Mutations in a nanobody designed against a coffee phosphatase regulatory subunit

The target was serine/threonine-protein phosphatase 4 regulatory subunit 2-like isoform X2 from Coffea arabica, possibly one domain of it: MAEATAEASETSQNSNLAVDQNHDTSVSHLPNHGIKPQHEFSEEQVRHILEVIAATGKFWHEWDKLKGMLSFYLKQVLSQYPEAKLSSEQQISSMGETFLELVKRLDDALQSFVEGPPFTLQRVCEILLAARTIYPNLSKLALALEKISVLEHLTRD

The starting binder was a nanobody (VHH), numbered here sequentially along its chain: EVQLVESGGGLVQPGGSLRLSCAASGRISSPAAMGWYRQAPGKGRELVAGILVSSGDTGYADSVKGRFTISRDNAKNTLYLQMNSLRPEDTAVYYCAFLIYEDDSGRITLKEYWGQGTLVTVSS

The site comprised helical target residues within H48–A55 and E126–I134, and the adjoining loop at Y135 and P136. The binder's CDR3 lay against the first stretch and reached into the second. CDR1, CDR2 and framework residues Y37 and L47 gathered mainly around target T133, I134 and the loop. All structures and binding effects described here were predicted by computation, not measured. Each mutant was made from, and compared with, the best design so far, called the current lead.

The first mutation, I51→V, shortened a CDR2 residue that only grazed target I134. Predicted binding was essentially unchanged, and the starting design remained the current lead. Valine kept the same marginal contact, suggesting that the missing methyl group had contributed little.

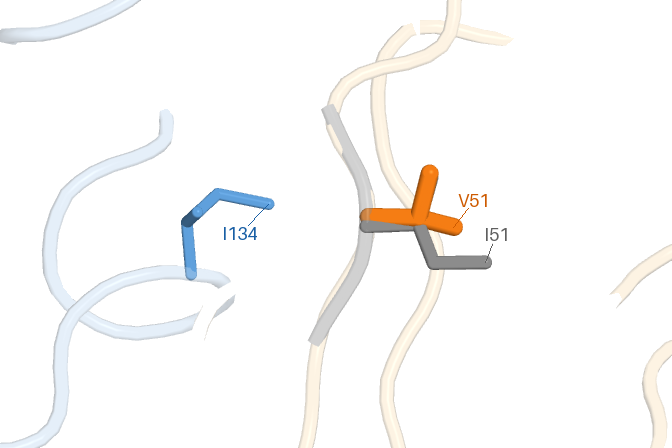
I51→V beside target I134, with the old side chain in gray, the new one in orange and target residues in blue. These views use one predicted model apiece and draw its polar contacts as dashes; the discussion ignores those that don't recur across predictions.

A33→L enlarged a CDR1 side chain that rested against target T133 and I134. This mutant was expected to be a much weaker binder and was discarded. It could not be placed reliably on the target. Alanine probably filled a tight space with no room for leucine's three extra carbons.

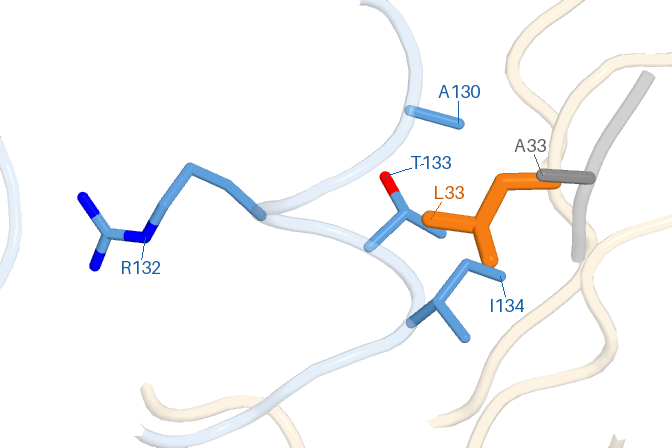
A33→L overlaid on the earlier pose, near target A130, R132, T133 and I134.

In CDR3, I108→L replaced a residue that lay against target A55. Predicted binding was sharply reduced, and no dependable binding geometry emerged. Because the two side chains are equal in size and similarly hydrophobic, isoleucine's branch next to the backbone may have mattered for the fit or for the shape of the loop.

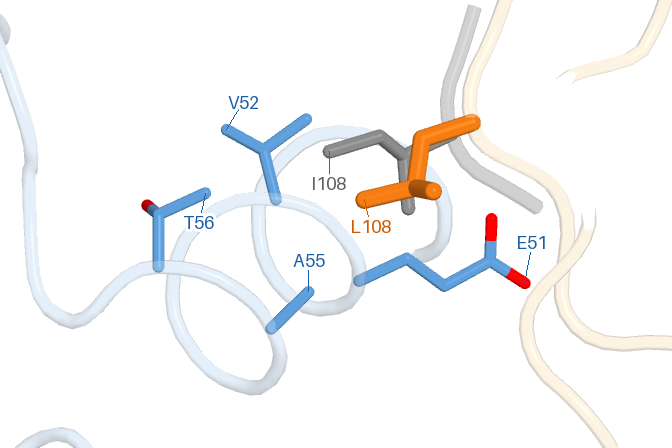
I108→L near target E51, V52, A55 and T56.

Y101→I removed a CDR3 aromatic ring that covered target A54 and A55. The mutation was computed to be strongly unfavorable, and the binder's position became uncertain. Isoleucine is shorter and branches at its first side-chain carbon, so it may have been poorly shaped to reach this alanine patch.

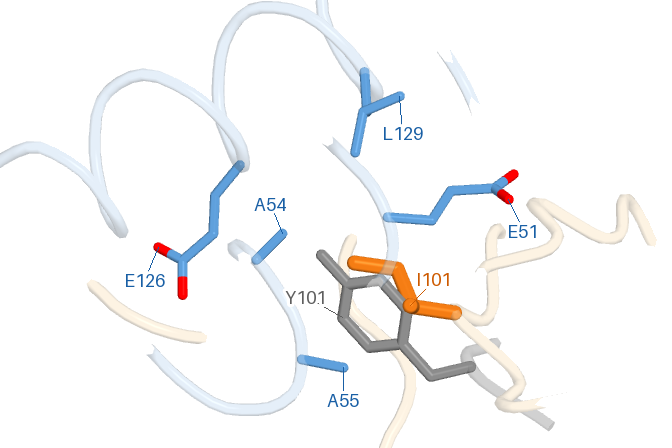
Y101→I overlaid on the earlier pose, near target E51, A54, A55, E126 and L129.

The next mutant combined D57→F with Y101→N. In CDR2, D57 had hydrogen-bonded to target Y135 and packed against it, while Y101 had covered target A54 and A55. The pair was predicted to bind far more weakly, and no credible complex was obtained. Phenylalanine could not keep the hydrogen bond, and polar asparagine seemed ill suited to two methyl groups, but their effects could not be separated.

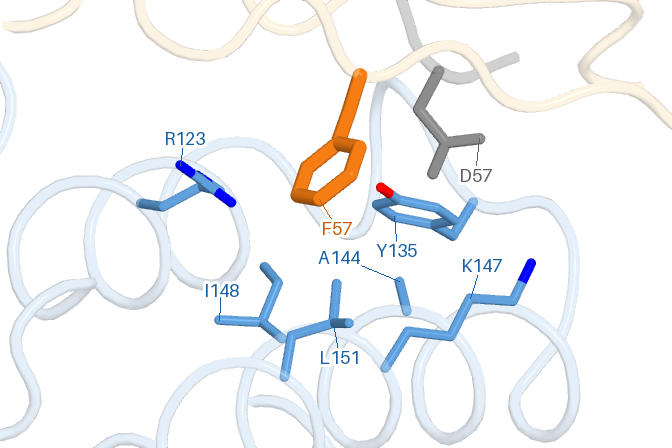
D57→F, one of the paired mutations, near target R123, Y135, A144 and K147.

I51→Y and D57→S changed two CDR2 residues, one in faint contact with target I134 and the other hydrogen-bonded to target Y135. Together they were predicted to be very harmful, leaving the binding mode unresolved. Serine may have been too short to reach Y135, or tyrosine too bulky for position 51.

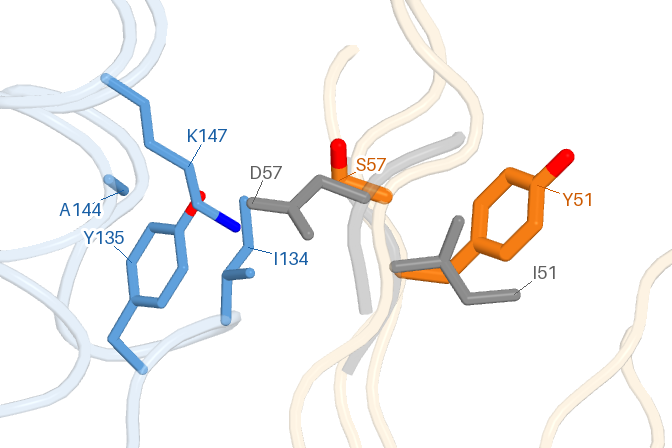
D57→S and I51→Y near target I134, Y135, A144 and K147.

I51→L was paired with S54→R, also in CDR2. I51 had brushed target I134, and S54 had formed a hydrogen bond with target E126. Predicted binding was greatly reduced, with no trustworthy placement. Arginine can pair with glutamate, but it is much longer than serine and may have been crowded or repelled by nearby target R123. An effect of leucine could not be excluded.

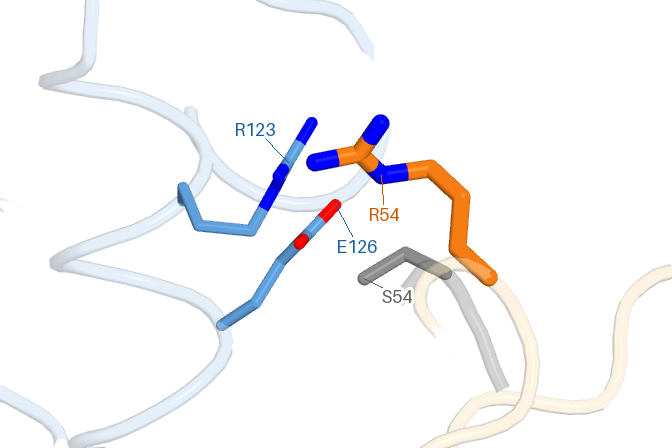
S54→R, one of the paired mutations, overlaid on the earlier pose near target R123 and E126.

L110→R altered a CDR3 residue whose backbone hydrogen-bonded to target E51 and which packed against both E51 and L129. The result was expected to be a far weaker binder, and its orientation could not be established. Despite the neighboring glutamate, the position apparently needed a compact nonpolar group against L129 more than a positive charge.

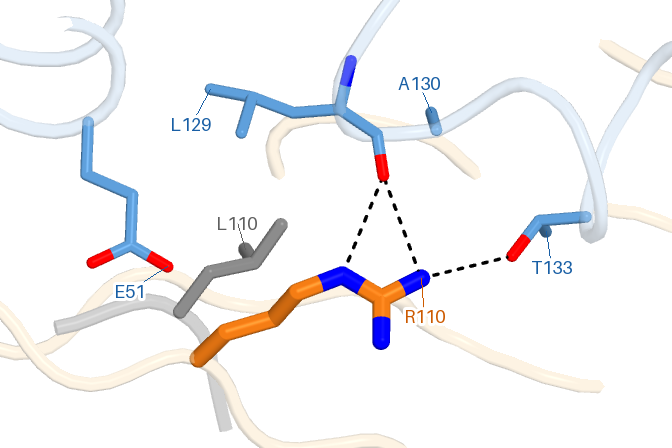
L110→R near target E51, L129, A130 and T133.

L52→V and S54→G trimmed two CDR2 side chains, which had respectively packed against target I134 and hydrogen-bonded to target E126. The combination was computed to be highly unfavorable and gave no reliable complex. Valine's shorter reach, the loss of the serine hydroxyl and glycine's added flexibility could each have contributed.

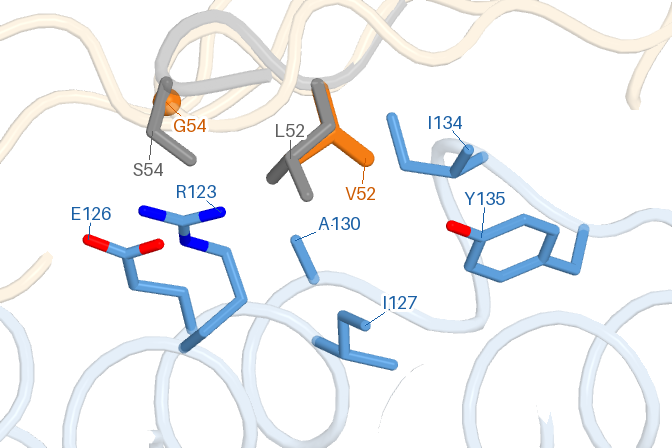
L52→V and S54→G overlaid on the earlier pose, near target R123, E126, I127, A130 and I134.

L52→E changed the residue lying against target I134 on its own. Predicted binding was severely reduced, and the binder found no well-defined position. A carboxylate is costly to bury against a hydrophobic side chain, and target E126 nearby may have added repulsion.

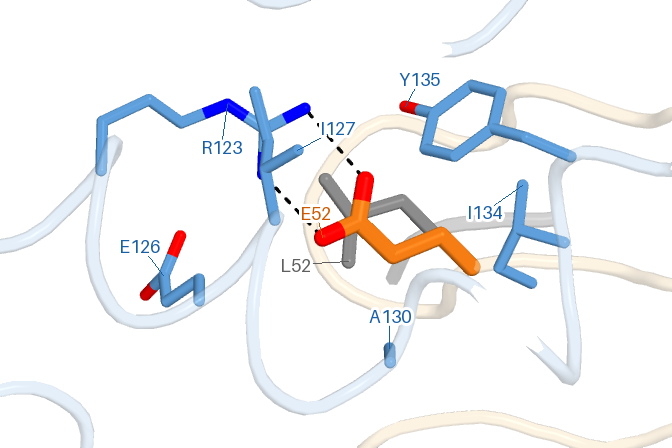
L52→E near target R123, E126, I127, A130, I134 and Y135.

I108→L was then combined with T109→V in CDR3, where I108 had contacted target A55 and T109 had only skimmed target E51. This mutant was predicted to bind much more weakly, again without a dependable geometry. I108→L alone had done the same, so the result showed only that valine did not compensate for it.

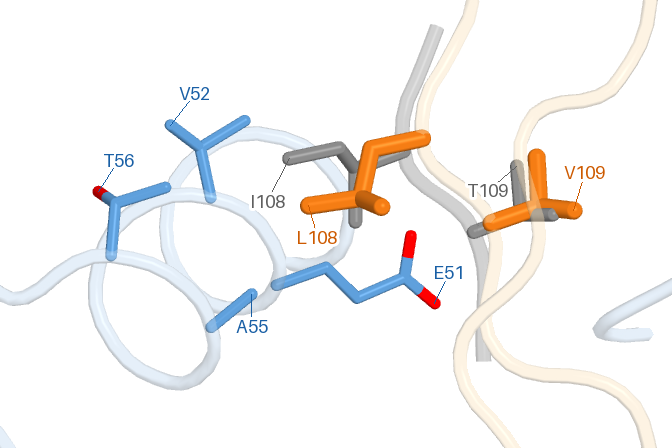
I108→L and T109→V near target E51, V52, A55 and T56.

K111→Y replaced a CDR3 lysine that had no consistent contact with the target. Predicted binding was improved, and this mutant became the current lead. Tyrosine made no consistent contact either, so the interface did not explain the gain. It may have steadied the loop beside L110.

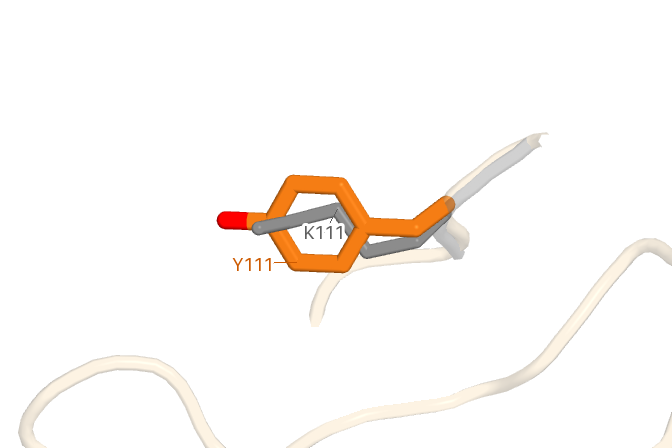
K111→Y, with no target residue close enough to be drawn.

On the Y111 background, G50→Q and D57→W enlarged two CDR2 residues. G50 had lain at the edge of contact with target T133 and I134, and D57 had hydrogen-bonded to and packed against target Y135. The pair was predicted to be severely harmful, and the complex could not be modelled with confidence. Crowding at either position or loss of the aspartate's hydrogen bond could have been responsible.

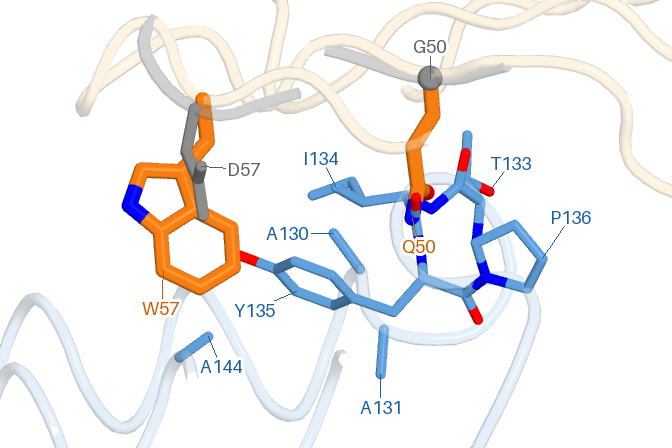
D57→W and G50→Q overlaid on the earlier pose, near target T133, I134, Y135 and P136.

G50→I changed that glycine alone, adding a branched side chain where the backbone had just approached target T133 and I134. The mutant was expected to be a weaker binder and was not kept. It adopted a different pose, with I50 against target V52. Glycine had probably left the clearance needed for the original arrangement.

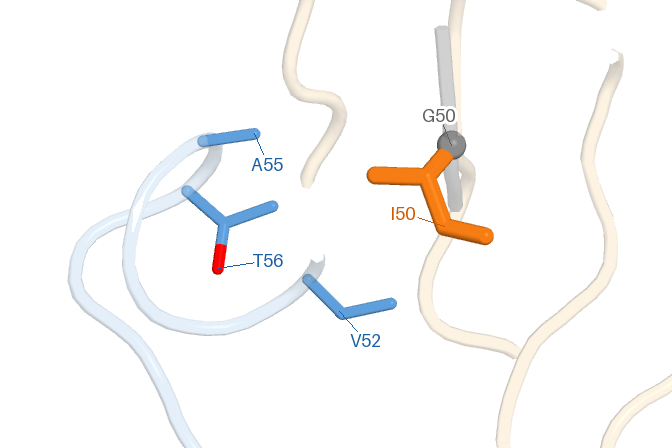
G50→I near target V52, A55 and T56, with the earlier binder overlaid on the new pose.

L110→W placed a large aromatic group at the CDR3 position that packed against target E51 and L129 and made a backbone hydrogen bond to E51. Predicted binding was greatly reduced. Tryptophan still touched both residues and also reached target A54, but the hydrogen bond was gone. Target T133 lost its contact with binder L99 and gained one with binder A33. Like arginine, tryptophan was probably too large to let the loop sit as it had with leucine.

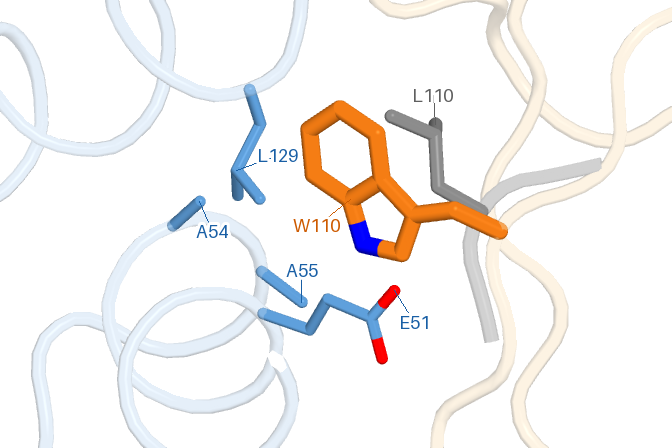
L110→W near target E51, A54, A55 and L129, with the earlier binder overlaid on the new pose.

In CDR1, M34→Q replaced a residue in marginal contact with target T133. The mutation was predicted to be helpful and joined Y111 in the current lead. Glutamine's contact was equally faint and did not account for the result. This side chain usually points into the nanobody core, so an indirect effect on CDR1 was possible.

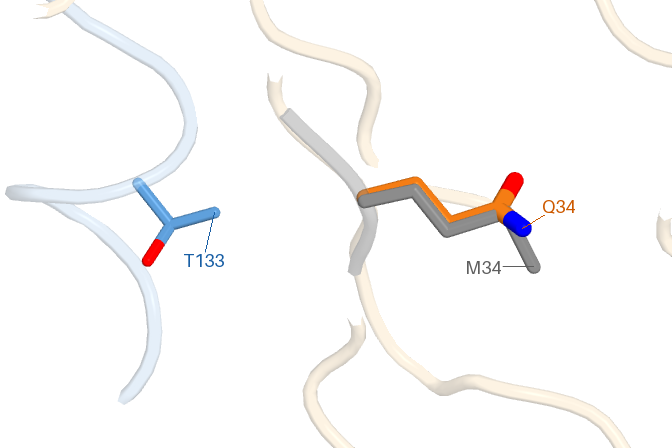
M34→Q beside target T133.

A32→L and Y101→L were introduced together. A32 in CDR1 had no persistent target contact, and Y101 in CDR3 lay against target E51 and A55 in the current lead. The double mutant was predicted to bind more tightly, and both mutations were carried forward. L32 reached target E126 and A130, while L101 covered E51, A54 and A55. Binder I108 also gained contact with target E51, although a salt bridge in that lead between binder D57 and target K140 was lost. Broader nonpolar packing was the likely benefit, but neither mutation could be credited alone. Leucine may have fitted position 101 better than isoleucine had because it branches farther from the backbone, though the backgrounds also differed.

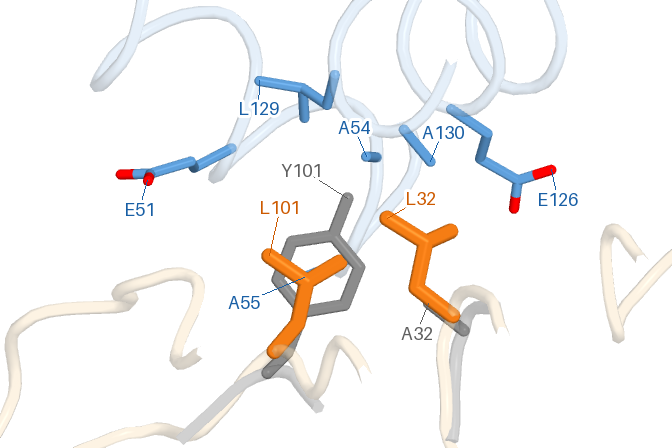
Y101→L and A32→L near target E51, A54, A55, E126, L129 and A130.

G35→L added a side chain to a CDR1 residue that only just touched target T133. It was computed to be strongly unfavorable, and the current lead was retained. The binder shifted to another pose, with L35 against target V52. As at position 50, filling the space left by glycine appeared to dislodge the binder from T133.

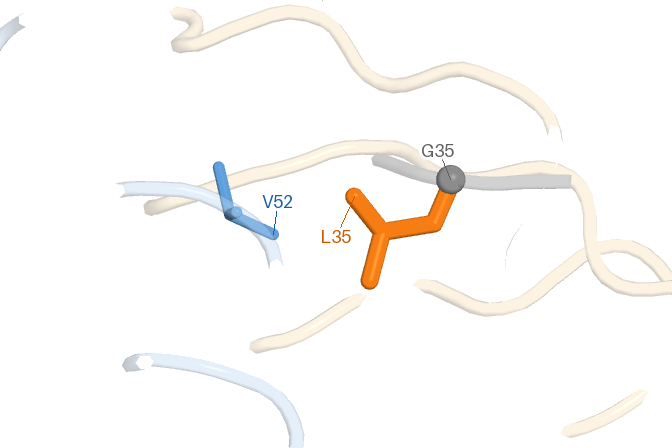
G35→L near target V52, with the earlier binder overlaid on the new pose.

The best design overall carried A32→L, M34→Q, Y101→L and K111→Y. Its interface was modelled with confidence, and it was expected to be a much stronger binder than the starting nanobody.

Its sequence was: EVQLVESGGGLVQPGGSLRLSCAASGRISSPLAQGWYRQAPGKGRELVAGILVSSGDTGYADSVKGRFTISRDNAKNTLYLQMNSLRPEDTAVYYCAFLILEDDSGRITLYEYWGQGTLVTVSS

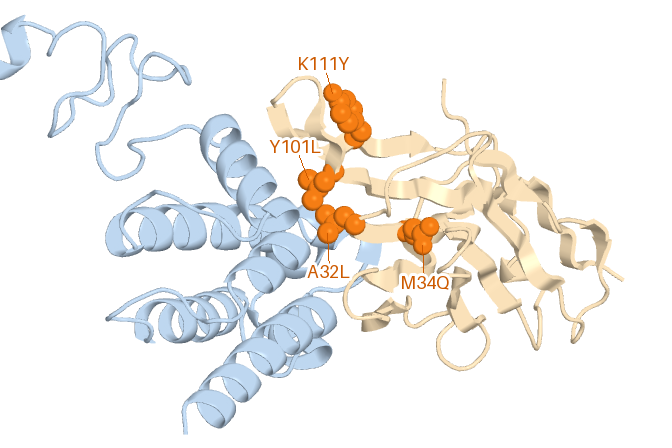
The final complex, with the target in pale blue, the binder in pale orange and side chains that differ from the start as orange spheres.

The predictions favored closely fitted, mostly nonpolar side chains against this target. Binder L101, I108 and L110 covered target E51, A54, A55 and L129, with R107 against H48. Binder L32, A33, L47, L52 and L99 packed along the target surface from E126 to P136, with A61 also against P136. Hydrogen bonds ran from binder Y37 to target T133 and the R132 backbone, from S54 to R123 and E126, from D57 to Y135, and from the L110 backbone to E51. Binder Y111 and Q34 were favored despite little or no direct contact.

For the binder, the predictions supported keeping alanine at 33, glycine at 35 and 50, leucine at 52 and 110, and isoleucine at 108, with leucine at 32 and 101 as a pair. Retaining S54 and D57 was the cautious choice, although neither was mutated alone. The predictions disfavored added bulk facing target T133 and I134, charge at binder positions 52 and 110, a large ring at 110, and isoleucine at 101.